# Reading the interface between a minibinder and a bullfrog CARD protein

The starting design is a three-helix minibinder of 66 residues, set against a CARD domain-containing protein from Aquarana catesbeiana. All structures and binding effects here are model predictions, not experimental findings.

Target: MKRHQKRDVHHGDIKRLCQQMHAYSDSSVRMIYEYYKDDLMNILGNIDTHALLSQLSEKNVLNAENYLSFANKCESDDLPAKLYQDILKLGREAVIGFWEFLCALQKVHPNPNLLAVLDEINHTGNTILY

Starting binder: SAFREYLAIALRLLLFRLRRRRAAAGSPSDESREIEREIEEAIAAARRGENLEAVERRLERLEARV

Computed backbone of the complex, before any changes:
């Protein structure tokens, strides 16, 4: 028996998340995103806003010029809600790109709350993909 | 089918919401255990593809209780 390695469920399941999202219908992608709204706003509120917007613009998830103008004019407390809504309005590819960004962020800066969300999404996929 | 997929996902997310609320409250109640069993049964029905319109109605009733 060669099975000796400790399996870290948290790390092993993140790779499958992007594949799962691309397999889901548009309505399913939207439903998952909307379900996690409060978790995402919490996570977004704890990230350096300008760094986040720059990365999302580089990935073509958002128009960074509009968000930099918004951030300069408004209180930062409103920006997570605005960002959440604008990603949703941009549609499926922006939503999936945002999940990919969060998976990459988790690898560099592990966050227990984000890990719990990503783990739940992976288990949801195990139920559906049959 | 996309409809089966939607219902199964919605039910699974509802189960996660129930479990989060149960963890915050400390220990399961009899009502909480009954709701969890009903969600798990609805998930199984959705996976089998059995009468998805009935599963949708079960989801709606369960959402009101969680």
């Amino acid at each position: 028996m060669k099975r000796h390695q400790k399996r870290d469920v948290h790390h092993g399941d993140i790779k499958r998340l992007c594949q799962q999202m691309h397999a889901y219908s548009d309505s399913s992608v939207r439903m998952i995103y909307e379900y996690y709204k409060d978790d995402l706003m919490n996570i977004l509120g704890n990230i350096d806003t300008h760094a986040l917007l720059s990365q999302l613009s580089e990935k073509n998830v958002l128009n960074a010029e509009n968000y930099l103008s918004f951030a300069n004019k408004c209180e930062s407390d409103d920006l997570p809600a605005k960002l959440y809504q604008d990603i949703l309005k941009l549609g499926r590819e922006a939503v999936i790109g945002f999940w990919e960004f969060l998976c990459a962020l988790q690898k560099v800066h592990p966050n227990p709350n984000l890990l719990a969300v990503l783990d739940e999404i992976n288990h949801t996929g195990n139920t559906i993909l049959y | 089918s996309a409809f089966r997929e939607y219902l199964a996902i919605a039910l699974r997310l509802l189960l996660f919401r129930l479990r989060r609320r149960r963890a915050a409250a400390g220990s399961p109640s009899d009502e909480s255990r009954e709701i969890e069993r009903e969600i798990e049964e609805a998930i199984a029905a959705a996976r089998r593809g059995e009468n998805l319109e009935a599963v949708e109605r079960r989801l709606e009733r369960l959402e009101a209780r969680v």

Helix 1 makes nearly all the contacts. At one end, its E5 hydrogen-bonds to target S25 and S28. In the middle, I9 and L13 lie along a hydrophobic stretch that includes target M31, I32 and Y35. At the other end, R20 forms salt bridges with target D39 and E120. From helix 2, R47 reaches target T127.

## Helix 2 and the face of helix 1

The first variant, R33A/I43H, changes two helix 2 residues with no steady hold on the target. The pair is predicted to benefit binding and becomes the current lead. H43 now rests against target T127 and I128, although binder R12 loses its hydrogen bond to T127. The added contact may help, but its effect cannot be separated from that of R33A.

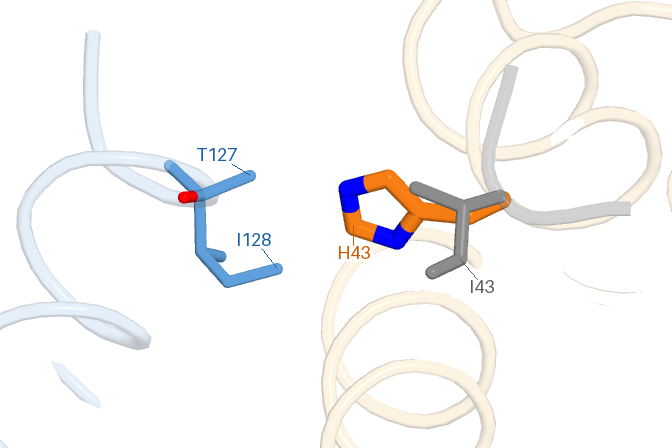
I43H beside target T127 and I128, with the old side chain gray, the new one orange and target residues blue. Here and below, any dashes link polar atoms that lie close in one sampled model; the text goes by what most predictions agree on, which may be fewer bonds.

A2I/F16E replaces an alanine that grazes target S25 and a phenylalanine lying against target E120 and H123. After these edits, the binder is expected to bind far more loosely. The model cannot place it reliably, so no contacts explain the drop.

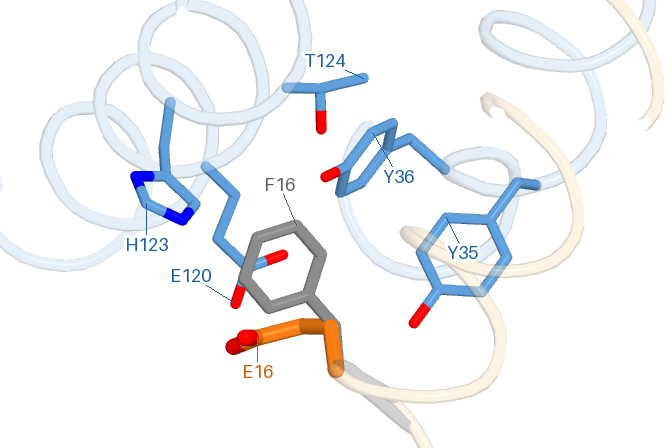
F16E overlaid on the earlier pose, near target E120 and H123.

In A10L/A64P, the first alanine touches target M31, while the second, in helix 3, has no lasting contact. The predicted interaction benefits, and this becomes the current lead. L10 spans target M31 and Y35, and binder R17 also settles against Y35. Better coverage of this hydrophobic surface is a plausible cause, though P64 may contribute.

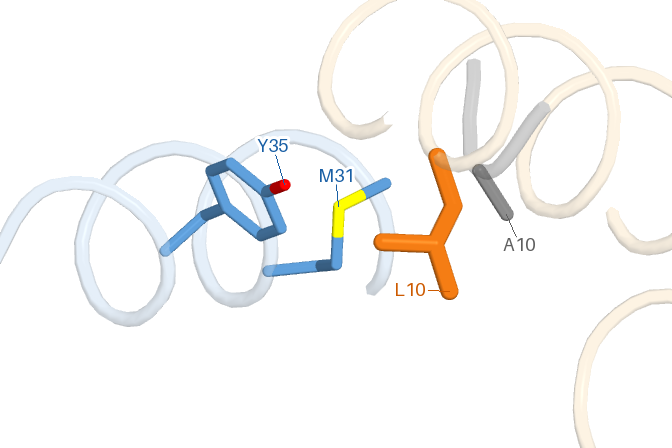
A10L with target M31 and Y35.

## The hydrophobic middle

I9V/E56Y shortens an isoleucine that touches target Y24, M31, I32, T124 and I128, and swaps a helix 3 residue with no steady partner. The combination is predicted to be very detrimental to binding. V9 no longer reaches T124 or I128, and Y56 finds no partner. Valine is only one carbon smaller, but may be too short to bridge the two target helices.

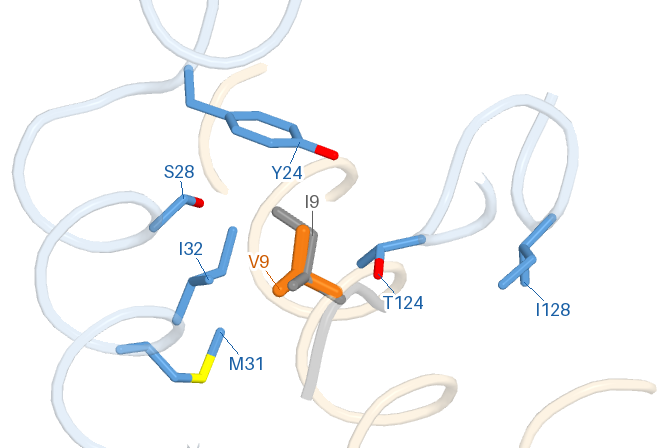
I9V among target Y24, M31, I32, T124 and I128.

I9V/F16E pairs the same shortening with replacement of the ring beside target E120 and H123. The binder is expected to bind much more weakly, and no dependable pose emerges. Valine is again a suspect, though either edit could be responsible.

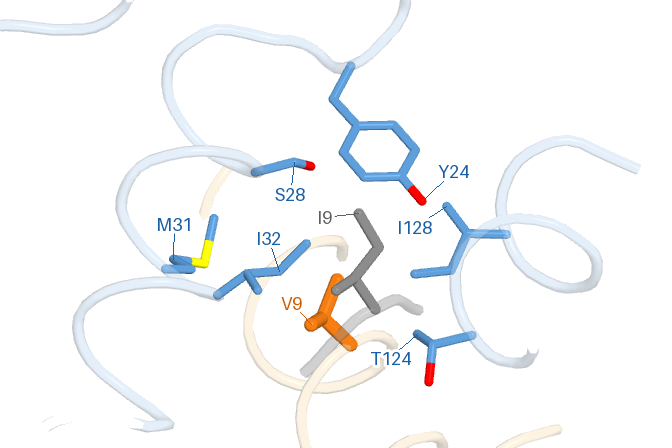
I9V in the site formed by target Y24, M31, I32, T124 and I128.

L14N/F16S removes that ring along with a leucine whose link to target Y35 is a backbone hydrogen bond. The modelled interaction is essentially unaffected, and the current lead stays. N14 touches and hydrogen-bonds to Y35, while S16 keeps E120 but loses H123. Binder L13 gains target T124, and R20 loses its salt bridge to target D39. Gains and losses may cancel; an aromatic at 16 appears dispensable here.

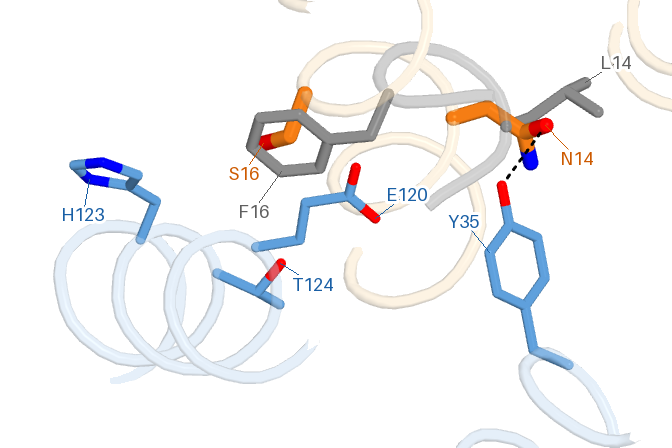
L14N/F16S with target Y35, E120 and H123.

## The polar ends and their neighbors

E5Y/R20H alters both ends of the interface: the glutamate bonded to target S25 and S28, and the arginine paired with target D39 and E120. It is predicted to harm binding severely, and the pose becomes uncertain. Tyrosine probably cannot mimic a carboxylate's hydrogen bonds, and histidine is shorter than arginine and mostly uncharged.

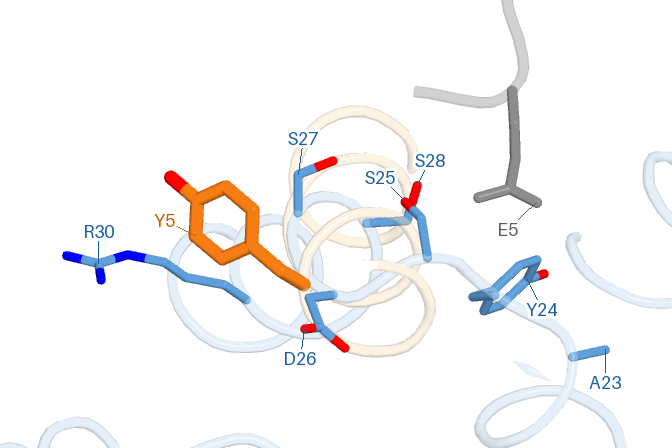
E5Y overlaid on the earlier pose, near target Y24, S25 and S28.

L14M/F16E returns to the leucine by target Y35 and the phenylalanine by target E120 and H123. After these edits, the binder is predicted to bind more tightly, making this the current lead. M14 lies against Y35, and E16 keeps both neighbors while adding a hydrogen bond to H123. Binder R17 gains a salt bridge to E120, and R20 touches target A116. Binder L13 trades target I32 for T124 and loses its backbone bond to Y35, while I9 loses T124.

F16E also appeared in two variants predicted to be much weaker, so its value seems to depend on its companions. Here the interface may have resettled in a way that suits glutamate.

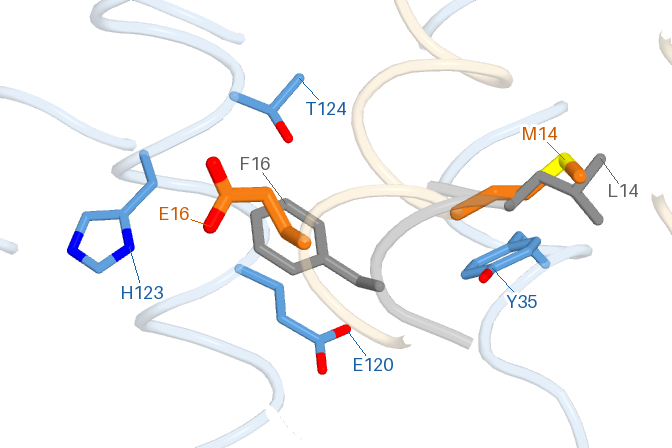
L14M/F16E with target Y35, E120 and H123.

E5N/L13Y changes the glutamate at target S25 and S28, plus a leucine nestled among target Y35, Y36, I121 and T124. The predicted interaction suffers badly, leaving no trustworthy pose. Asparagine may fall short of the serines, and tyrosine may crowd the leucine's site.

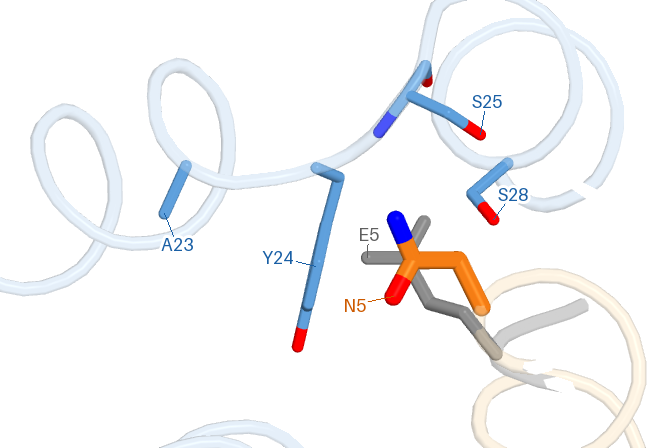
E5N overlaid on the earlier pose, beside target Y24, S25 and S28.

## Between the target's helices

A8Y/I9L edits an alanine that just brushes target I128 and the isoleucine touching target Y24, M31, I32 and I128. The pair is predicted to be detrimental to binding. Y8 hydrogen-bonds to target T127, but binder R12 and R47 lose their hold there. L9 touches only target Y24 and T124. Tyrosine may displace the arginines, and leucine, although the same size as isoleucine, seems to branch in a less suitable place.

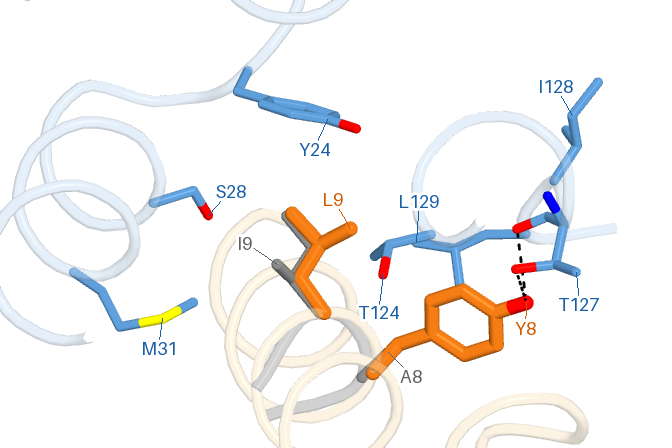
A8Y/I9L among target Y24, M31, T124, T127 and I128.

I9E/R12Y changes that isoleucine and the arginine lying along target T124 and T127. The binder is expected to bind far more loosely, with no well-defined position. Burying a charge among hydrophobic side chains is usually costly, which points to E9 without clearing Y12.

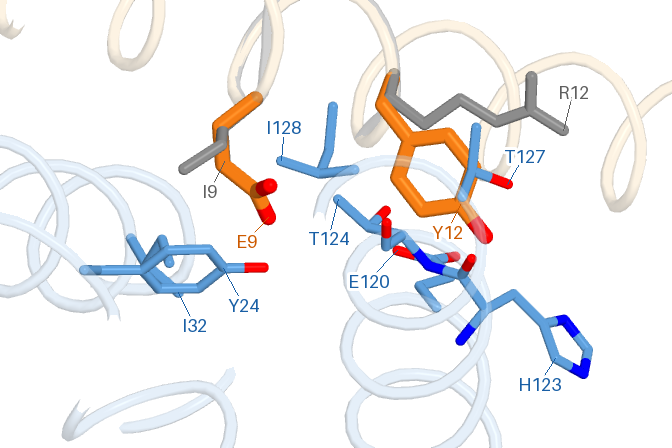
I9E/R12Y overlaid on the earlier pose, with target Y24, I32, T124, T127 and I128.

E5Q/L13V makes conservative swaps at the glutamate by target S25 and S28 and the leucine by target Y35, Y36, I121 and T124. The modelled interaction suffers greatly, and the binder's placement is unresolved. Glutamine keeps the length but drops the charge, while valine may leave a cavity and is less suited to a helix.

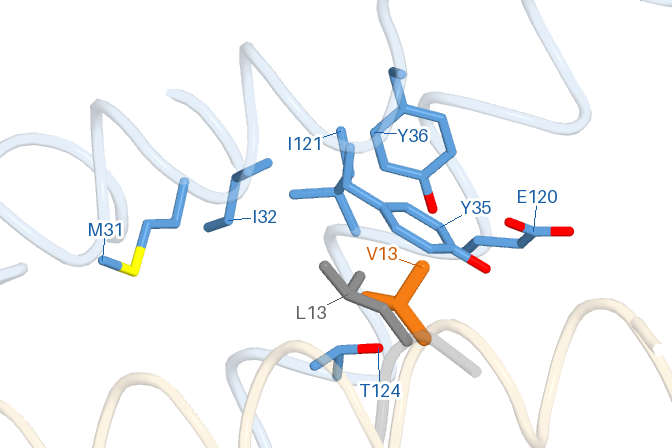
L13V among target Y35, Y36, I121 and T124.

A8L/E16T enlarges the alanine near target I128 and replaces the glutamate bonded to target H123. These edits are predicted to weaken binding. L8 meets I128 and binder I9 regains target T124, but T16 touches only target E120, and binder R47 no longer rests against target T127. Losing H123 may matter, although the earlier serine variant lost it without a net cost.

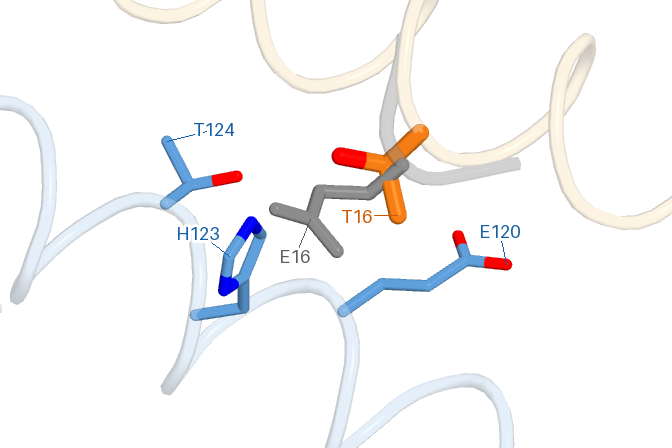
E16T near target E120, H123 and T124.

## The acidic patch and the T127 edge

R17D/R47E reverses two charges. Binder R17 lies against target Y35 and pairs with D39 and E120, while R47 touches target T127 and hydrogen-bonds to its backbone. After the reversal, computed binding is far weaker, and the model settles on no pose. Aspartate would face like charges, and glutamate cannot donate arginine's hydrogen bond.

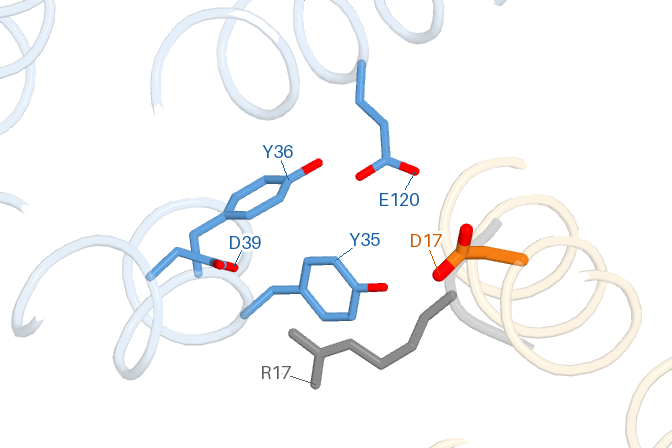
R17D facing target Y35, D39 and E120.

M14N/R47E combines the same change near target T127 with replacement of the methionine on target Y35. The predicted interaction suffers heavily. N14 touches and hydrogen-bonds to Y35, but E47 has no stable partner. Since asparagine at 14 was tolerated earlier, albeit in a different background, R47E is the likelier cause.

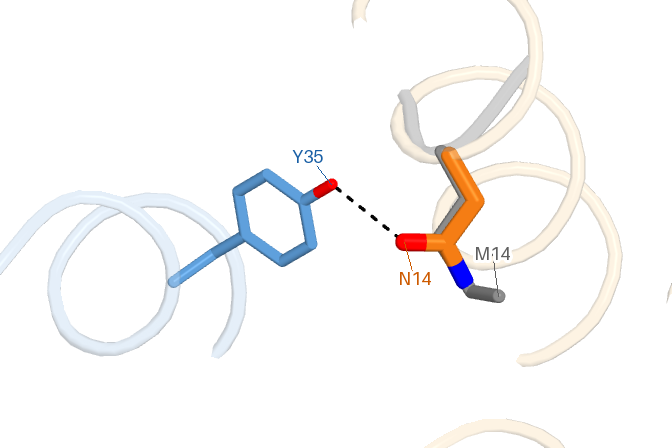
M14N beside target Y35.

R17Y/R20E replaces both arginines that pair with target E120; they also touch target Y35 and A116, respectively. This is predicted to be strongly detrimental, and no convincing pose remains. The edits remove the positive charges facing an acidic patch and add a negative one, so repulsion probably replaces attraction.

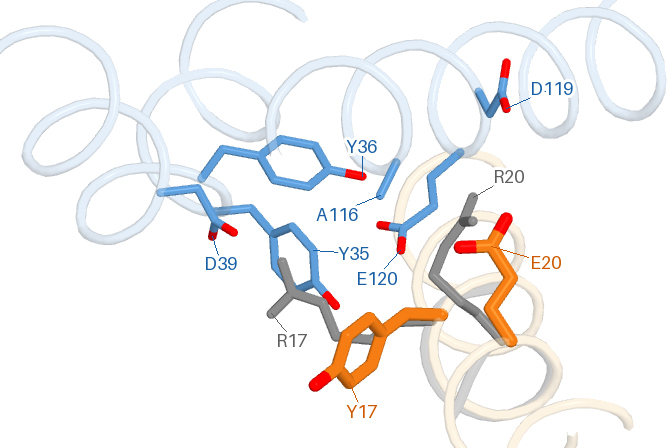
R17Y/R20E overlaid on the earlier pose, near target Y35, D39, A116 and E120.

## What this target wants

The best design carries R33A/I43H, A10L/A64P and L14M/F16E. It is predicted to bind far better than the start, with a confidently modelled interface.

Final binder: SAFREYLAILLRLMLERLRRRRAAAGSPSDESAEIEREIEEAHAAARRGENLEAVERRLERLEPRV

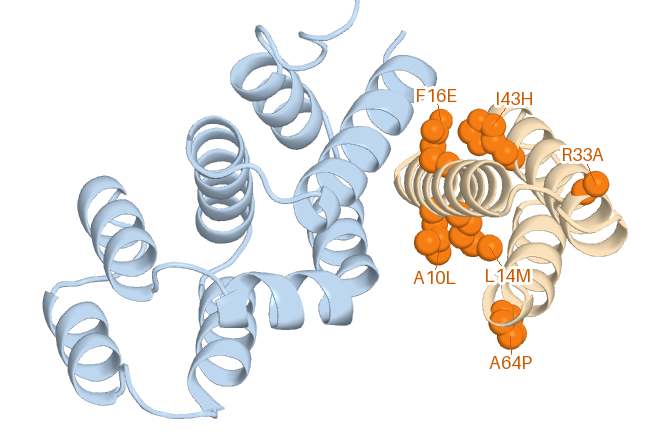
The final complex, with the target pale blue, the binder pale orange and side chains that differ from the start as orange spheres.

Every edit came paired, so preferences at single positions are inferences. The predictions favor a closely fitted hydrophobic middle: binder I9 against target Y24, M31, I32 and I128, and L13 against Y35, Y36, I121 and T124. Binder L10 and M14 extend the coverage of target Y35.

Around that middle, they favor glutamate at 5 for target S25 and S28, arginines at 17 and 20 for the acidic D39/E120 patch, and arginines at 12 and 47 beside T127. Position 16 is more flexible, with glutamate bonding to target H123 in the design that also has M14. Binder A33, H43 and P64 make no steady contact in the final model, so their roles remain unclear.

The predictions argue against changing the size or branching of I9 and L13, putting a charge at 9, adding bulk at 8, replacing E5, or placing acidic side chains at 17, 20 or 47.